Changing a minibinder against putative echinoidin isoform X1

Target, putative echinoidin isoform X1 from Aspidochirotida: MKLWWLAITCLYLNGLIKAIPLSNEGSLSSRCVPGWTFWGSHCYRFFSNHQMEWFDAERFCNQFGTIYEGAEDQLAHLVSIHSELENMFVRSLWEGVSETIHGHRRNCWIGLNDVRKEGDFVWSDRTTYDYFRWKIQQPNNKGGHQNCVALSDADSGTFMGGSWDDGRCTLVLPFMCKMLPVYIAPPR

Starting minibinder: MKIKAEMRGGRLIFYTEDGTPLILLKASPKMQRLSPEEVEEIARRHSNLSVEEFYDFLHELIKEYD

Computed backbone of the complex, before any changes:
């Protein structure tokens, strides 16, 4: 357990932190640091003004973290997606923030990849690959070098809902990070 | 908003003047060599930013000390 976790936890428990509204729902509105959106049990942020290659985007997400007592690795990662509801949320956040240029929205990096072994898809945050939402006929690893995964706009004749497409990891794209919430009030 | 910063345990911590945490960054080796005075100056120069400006500043800080 790290010393600064105790100091931050102590500040919260002793009432030194005054940012939390006292309403019954105030802890939900303040469970993420400013600029991140709370959904489910996590905090999300789409970085539309920062475009990077996949590995650089993952490394950038890893620069952020939260404090949890008993947690060993609480770094932010490129977003992982584990349900249709989460995929709909992630897409709505991406679409709500991103701008279209010439009728086209830039794809958005997510944490899914098969870089270590072709066809063996894993999330960069090491959570279970238990949900998938590929575009029709994807992944196809076109050219043998498409090992990273992005949210893709709907194309004519494709299924809507934030479908996934594999791409070259060296493409420079905006990206979405996911991390655990800041502990502001006791968990419920 | 007025912010403060502190280097602690390999992390650069930003918080409000009243102690509310804003975010913790994993500090690069170059970033960890900042003196306490340099960390204070960085926080002072970047007080009163909007949320979006604060994340733009963080991105530039990470690049500078990469």
């Amino acid at each position: 357990m790290k010393l600064w976790w105790l100091a931050i936890t102590c500040l919260y428990l002793n009432g030194l932190i005054k940012a939390i509204p006292l309403s019954n729902e105030g802890s939900l509105s303040s469970r993420c640091v400013p600029g991140w959106t709370f959904w489910g049990s996590h905090c999300y942020r789409f970085f539309s003004n920062h475009q990077m290659e996949w590995f650089d985007a993952e490394r950038f997400c890893n620069q952020f973290g939260t404090i949890y007592e008993g947690a060993e690795d609480q770094l932010a990662h490129l977003v992982s997606i584990h349900s249709e509801l989460e995929n709909m949320f992630v897409r709505s956040l991406w679409e709500g923030v991103s701008e279209t240029i010439h009728g086209h929205r830039r794809n958005c990096w997510i944490g899914l990849n098969d870089v270590r072994k072709e066809g063996d898809f894993v999330w960069s945050d090491r959570t279970t690959y238990d949900y998938f939402r590929w575009k029709i006929q994807q992944p196809n690893n076109k050219g043998g070098h498409q090992n990273c995964v992005a949210l893709s706009d709907a194309d004519s004749g494709t299924f809507m809902g934030g479908s996934w497409d594999d791409g070259r990891c060296t493409l420079v794209l905006p990206f979405m990070c996911k991390m655990l919430p800041v502990y502001i009030a006791p968990p419920r | 908003m007025k912010i403060k910063a502190e280097m602690r345990g390999g992390r650069l911590i930003f918080y409000t003047e009243d102690g509310t945490p804003l975010i913790l960054l994993k500090a690069s080796p170059k970033m960890q060599r900042l003196s306490p005075e340099e960390v204070e100056e960085i926080a002072r120069r970047h007080s009163n930013l909007s949320v979006e400006e604060f994340y733009d500043f963080l991105h530039e800080l990470i690049k500078e000390y990469d």

All structures and shifts in binding described here were predicted by a computer model, and none was measured.

1. The first variant was P21->S/K26->L, in a loop and strand 3 of the binder. The starting design, our initial baseline, could not be placed reliably on the target, so neither old residue had known partners. The pair lowered predicted affinity relative to that baseline. The variant's placement was also uncertain, leaving no contacts to explain the loss.

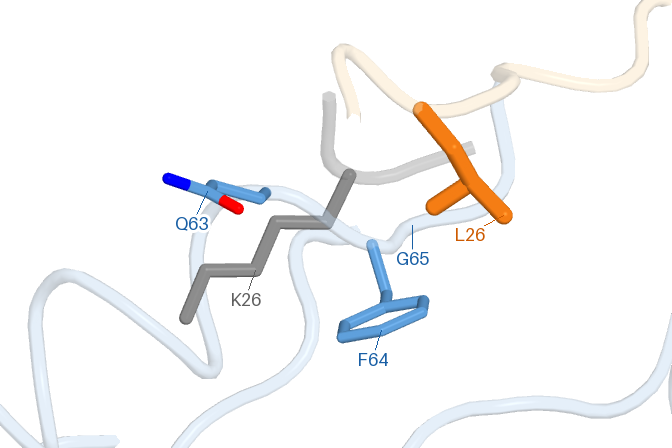
K26->L near target Q63, F64 and G65, with the old binder laid onto the new pose, the old side chain gray, the new one orange and target residues blue. These views use one predicted model apiece and draw its polar contacts as dashes; only those that persist from model to model count as bonds in the text.

2. I23->V/E52->L shortened a side chain in strand 3 and removed a charge from helix 3, again at positions without assignable contacts. In the model, this appeared to impair binding. No dependable binding mode emerged to suggest why.

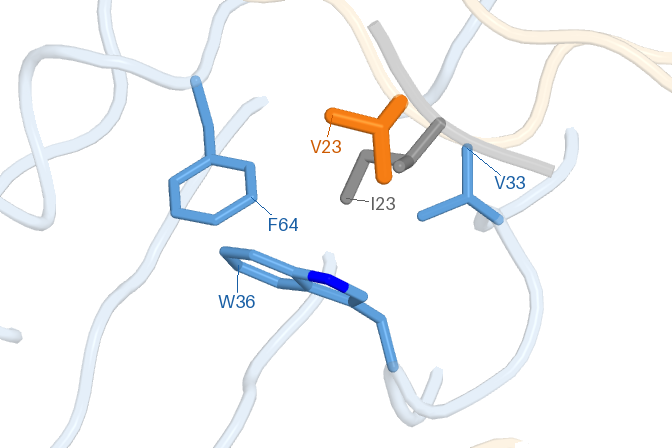
I23->V, with target V33, W36 and F64.

3. L24->M/D56->E put longer side chains of similar chemistry into strand 3 and helix 3, where the old partners were likewise unknown. Predicted affinity was diminished versus the baseline. The complex remained uncertain, as did the cause, and the starting design stayed the baseline.

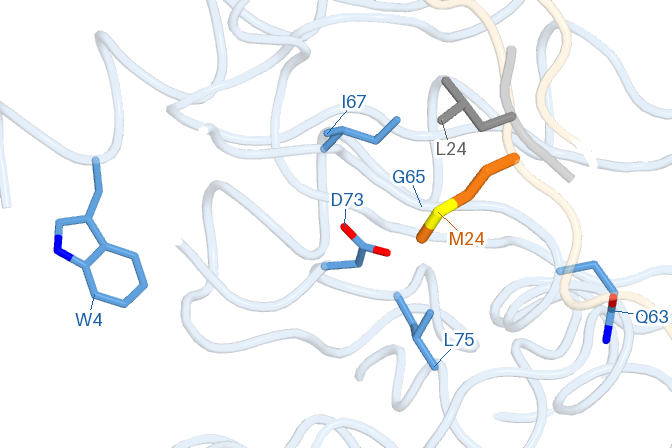
L24->M, with target Q63, G65, I67, D73 and L75.

4. K26->I/H59->Y replaced a lysine in strand 3 and a histidine in helix 3, neither with established contacts. The pair strengthened predicted binding and became the baseline. The binder now had a well-defined position. Its I26 made a backbone-to-backbone hydrogen bond with target Q63 and lay against Q63, D73 and L75, while its Y59 rested on target H50, M52 and F60. A branched hydrocarbon and a larger aromatic ring plausibly suited these partly nonpolar patches, although this variant could not separate their contributions.

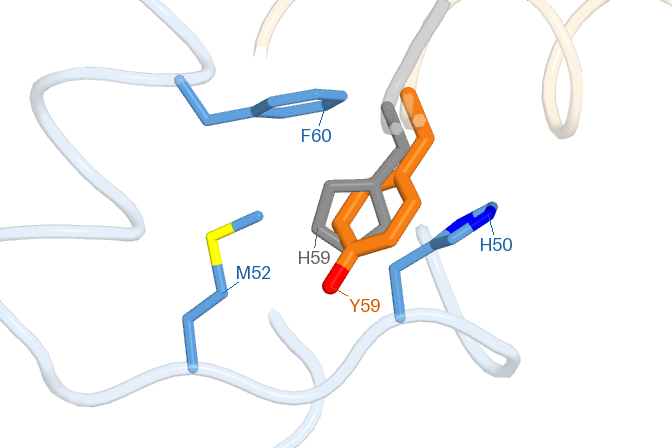
H59->Y, with target H50, M52 and F60.

5. R11->M/L25->A changed a strand 2 arginine that formed a salt bridge with target D73, and a strand 3 leucine that leaned on target F64. The binder's modelled hold became much looser. It no longer settled convincingly on the target. Losing the charge pair, the nonpolar cover over F64, or both could have been responsible.

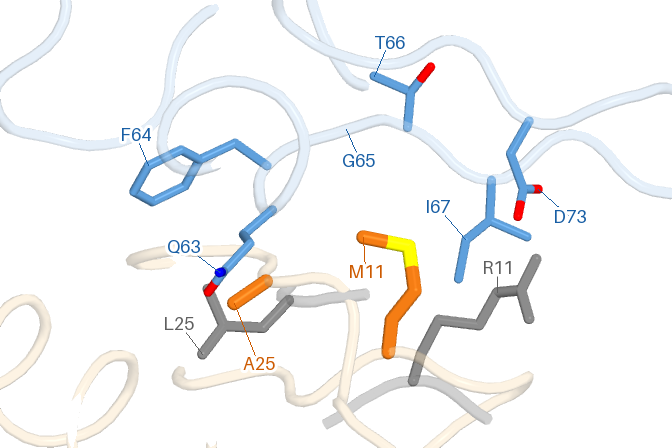
R11->M/L25->A, with target F64, T66, I67 and D73.

6. Next came I26->T/I62->V. Binder I26 touched target Q63, D73 and L75, and I62, in helix 3, touched target F60 and Q63. Predicted affinity stayed about the same, and the baseline was kept. T26 lost the packing but retained the backbone bond to Q63, V62 kept both partners, and binder L25 gained contact with Q63. The backbone bond may have mattered more than the packing at position 26, or the new contact may have compensated.

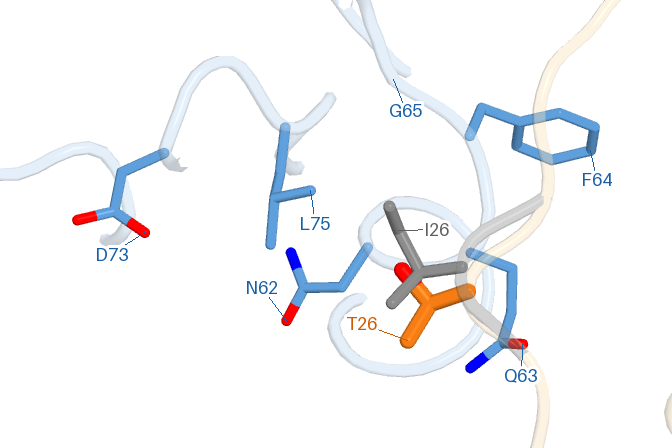
I26->T, with target Q63, D73 and L75.

7. L24->P/L25->A altered neighbours in strand 3. Binder L24 shared a backbone hydrogen bond with target G65 and contacted G65 and I67, while L25 met target F64. Against the baseline, the changes lowered computed affinity. The binder's placement became unreliable. Proline lacks an amide hydrogen and fits poorly in paired strands, so it may have disrupted the link to G65, but the shortened side chain at 25 was also a candidate.

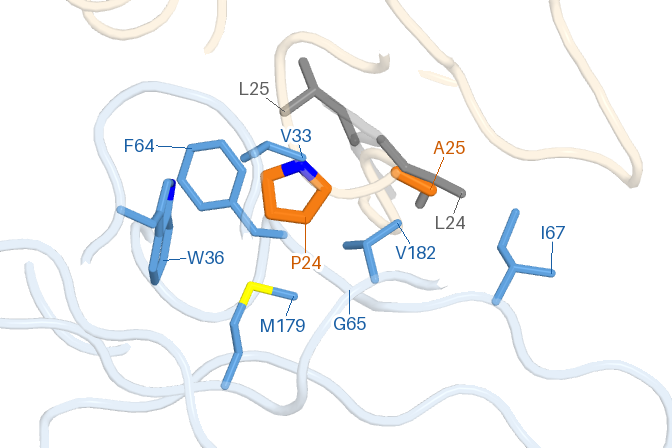
L24->P/L25->A, with target W36, F64, G65 and I67.

8. L25->K/Y55->F changed the leucine beside target F64 and a helix 3 tyrosine. That tyrosine hydrogen-bonded to target W36 and the backbone of P34, and sat against R45 and F47. The pair appeared to impair predicted binding severely. No trustworthy complex remained. Lysine would bring charge to an aromatic surface, and phenylalanine lacks tyrosine's hydrogen-bonding hydroxyl, so either might have been costly.

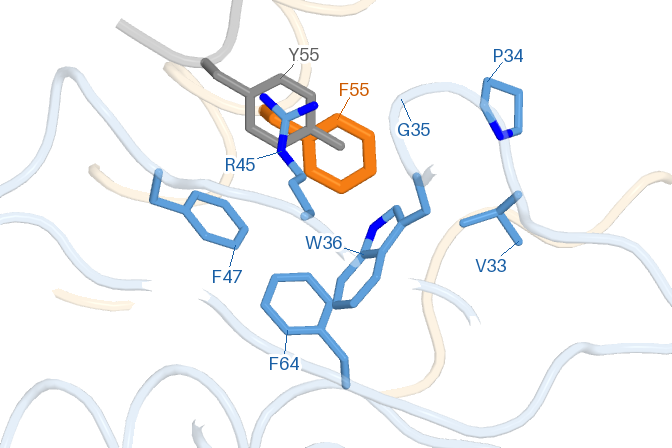
Y55->F, with target P34, W36, R45 and F47.

9. Y55->F/Y59->S changed both tyrosines on that face of helix 3, the first bonded to target P34 and W36, the second lying on target H50, M52 and F60. Expected affinity was diminished versus the baseline. The model could not place this variant with confidence. The missing hydroxyl at 55 and the missing ring at 59 were both plausible causes.

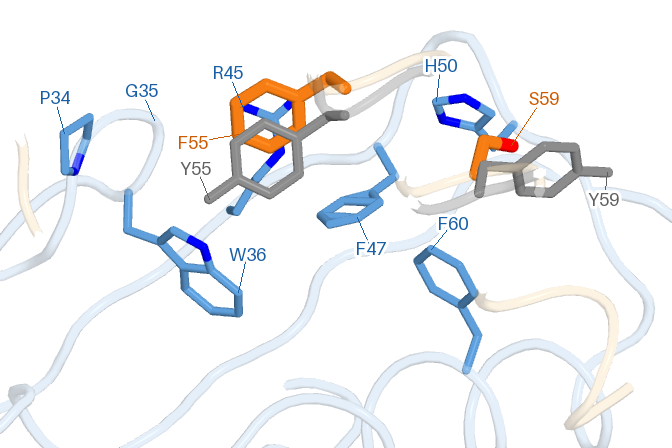
Y55->F/Y59->S, with the variant laid onto the earlier design's pose near target P34, W36, H50 and F60.

10. I23->M/L24->V exchanged nonpolar residues in strand 3. Binder I23 touched target F64, and L24 contacted target I67 while pairing with the backbone of G65. The changes greatly strengthened predicted binding and were carried into the baseline. M23 reached target W36 as well as F64, V24 kept the old contacts and added target T66, and binder R11 gained a hydrogen bond to the T66 backbone. Flexible methionine may have fitted the aromatic pair better, while valine, which favors strands, may have steadied the pairing. Neither was tested alone.

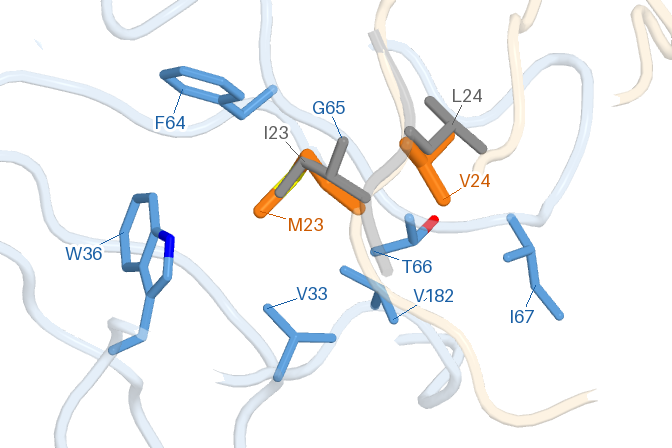
I23->M/L24->V, with target W36, F64, G65, T66 and I67.

11. R11->N/Y55->L followed. In the new baseline, binder R11 hydrogen-bonded to the backbone of target T66 and Y68, while Y55 bonded to target W36 and nestled against R45, F47 and F64. The predicted hold became far looser. The binding mode was no longer clear. Asparagine was perhaps too short to reach the target loop, and leucine offered neither a ring nor a hydroxyl.

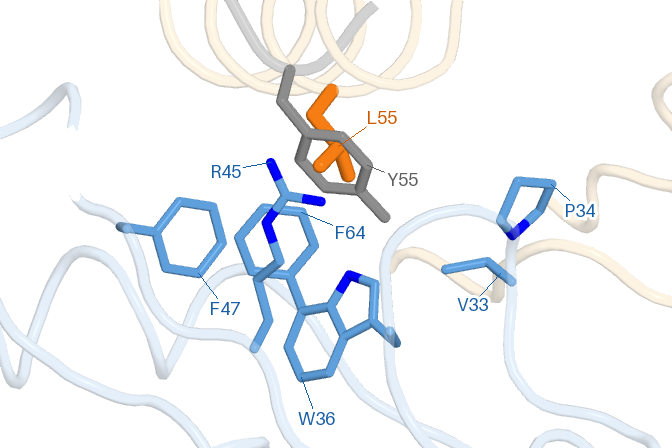
Y55->L, with target W36, R45, F47 and F64.

12. V24->A/Y55->H changed the valine lying along target G65, T66 and I67, and the tyrosine among target W36, R45, F47 and F64. Predicted affinity went down sharply. The hydrogen bonds to G65 and W36 survived, but A24 packed only against I67 and H55 lost F64, while binder Y15 picked up target P187. This suggested that those hydrogen bonds were not enough without the surrounding nonpolar contact.

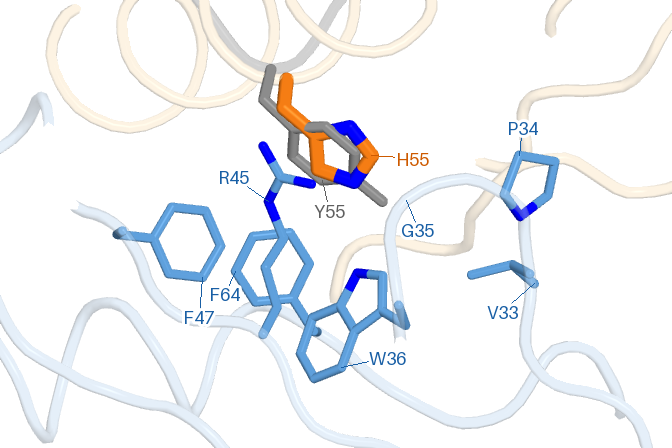
Y55->H, with target W36, R45, F47 and F64.

13. R11->M/D56->T replaced the arginine bonded to the backbone of target T66 and Y68, and a helix 3 aspartate hydrogen-bonded to target H50. Relative to the baseline, this greatly lowered modelled affinity. M11 only grazed target I67, and T56 hardly reached H50. Losing polar links at two separate sites probably accounted for the drop, in unknown proportions.

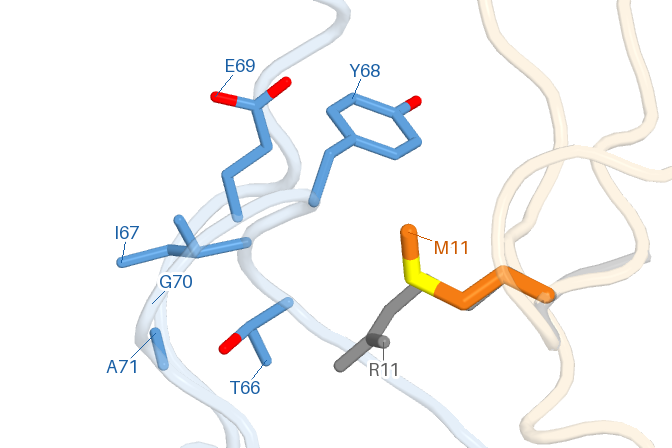
R11->M, with target T66, I67 and Y68.

14. R11->M/L25->F combined the same change to the arginine at target T66 and Y68 with an aromatic replacement for the leucine on target F64. It appeared to impair computed binding heavily. No reliable contacts could be assigned. Methionine's side chain cannot donate arginine's hydrogen bonds, and phenylalanine may have crowded F64, although every variant with M11 fared poorly whatever accompanied it.

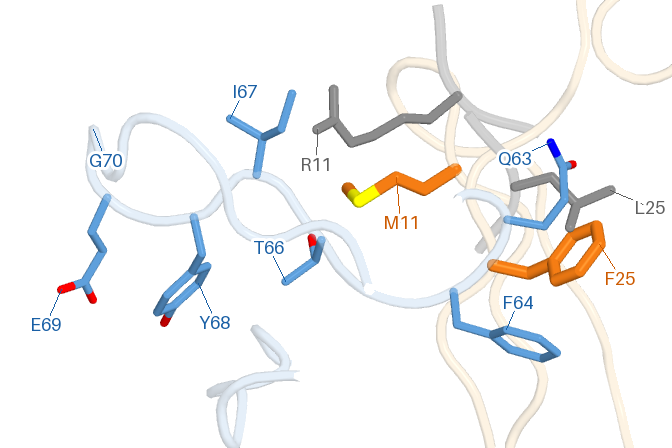
R11->M/L25->F, with target F64, T66, I67 and Y68.

15. R11->K alone changed the arginine that bonded to the target backbone at T66 and Y68. Predicted affinity improved over the baseline, and the change was carried forward. K11 kept the bond to T66, gave up the one to Y68 and formed a salt bridge with target D73. Arginine had reached D73 in an earlier baseline, but in this setting lysine's compact charged tip seemed better placed to serve both T66 and D73.

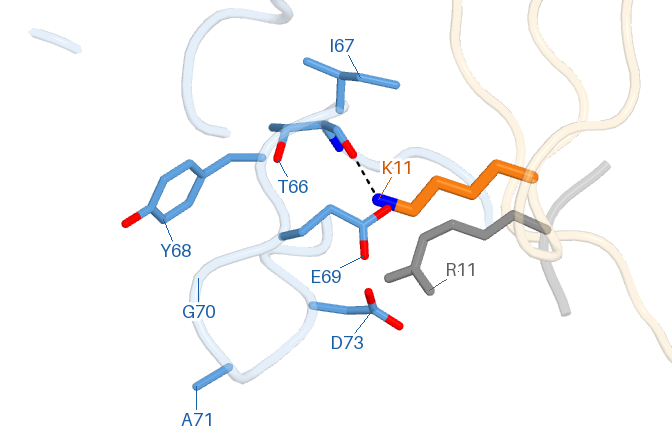
R11->K, with target T66, Y68 and D73.

16. Y59->T put a small polar residue in place of the ring lying on target H50, M52 and F60. It weakened predicted binding by a wide margin. T59 still touched H50 and F60 and added a hydrogen bond to H50, but lost M52. Elsewhere, binder Y55 gained a bond to the backbone of target P34, and binder K11 lost its bond to target T66. The new hydrogen bonds apparently could not make up for the ring's broad coverage and the loss at K11.

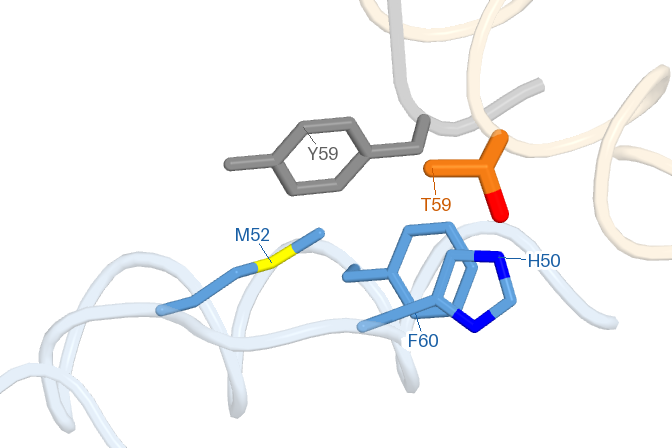
Y59->T, with target H50, M52 and F60.

17. I26->Y/Y59->T changed the isoleucine now touching target Q63, G65 and L75, along with the tyrosine on target H50, M52 and F60. The predicted hold was much looser than the baseline's. The binder shifted on the target. Y26 kept the backbone bond to Q63, contacted target F64, G65 and L75, and bonded to the backbone of target Q74, while T59 again missed M52. Since Y59->T was very costly alone, it could have explained this result, leaving the effect of Y26 unclear.

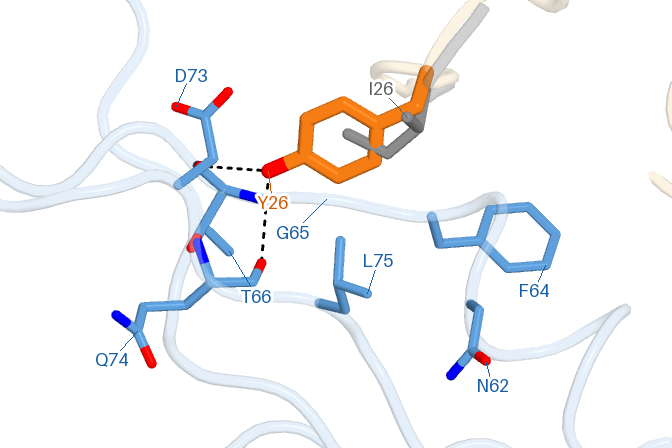
I26->Y, with target F64, G65, Q74 and L75.

The best design overall was variant 15, which carried R11->K/I23->M/L24->V/K26->I/H59->Y. Its interface was modelled with confidence, and its predicted binding was far better than that of the start.

Final minibinder: MKIKAEMRGGKLIFYTEDGTPLMVLIASPKMQRLSPEEVEEIARRHSNLSVEEFYDFLYELIKEYD

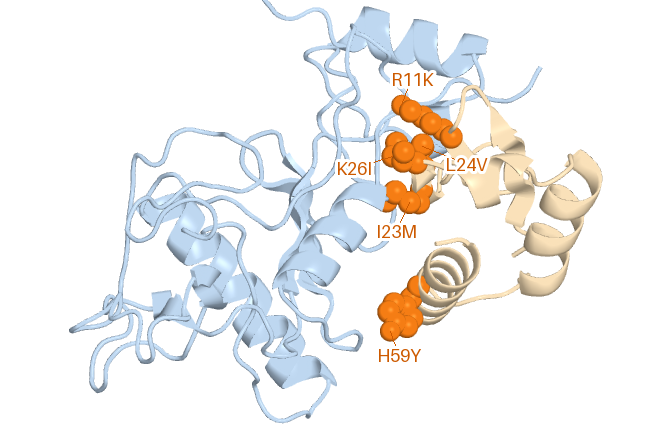
The whole final complex, with the target pale blue, the binder pale orange and the side chains that differ from the start as orange spheres.

For this target, the predictions favored a binder strand paired through the backbone at positions 24 and 26 with target G65 and Q63. Nonpolar side chains lined that strand: L22 on target P34, M23 on W36 and F64, V24 on G65, L25 on F64, and I26 reaching L75. Nearby, they favored a positive hydrogen-bond donor at binder position 11, with lysine preferred to arginine, to meet target T66 and D73.

On helix 3, they favored two tyrosines: Y55 to bond with target W36 and rest against R45, F47 and F64, and Y59 to span target H50, M52 and F60. Around these, binder V51 touched target P34, E52 formed a salt bridge with R45, D56 bonded to H50, and I62 met F60 and Q63. Threonine at 26 and valine at 62 were tolerated together.

The clearest thing to avoid, by these predictions, was shrinking binder Y59. Variants with an uncharged residue at 11, proline or alanine at 24, threonine at 56, or any tested replacement of L25 or Y55 were also disfavored, although each of those changes came paired with another, so its own cost remained uncertain.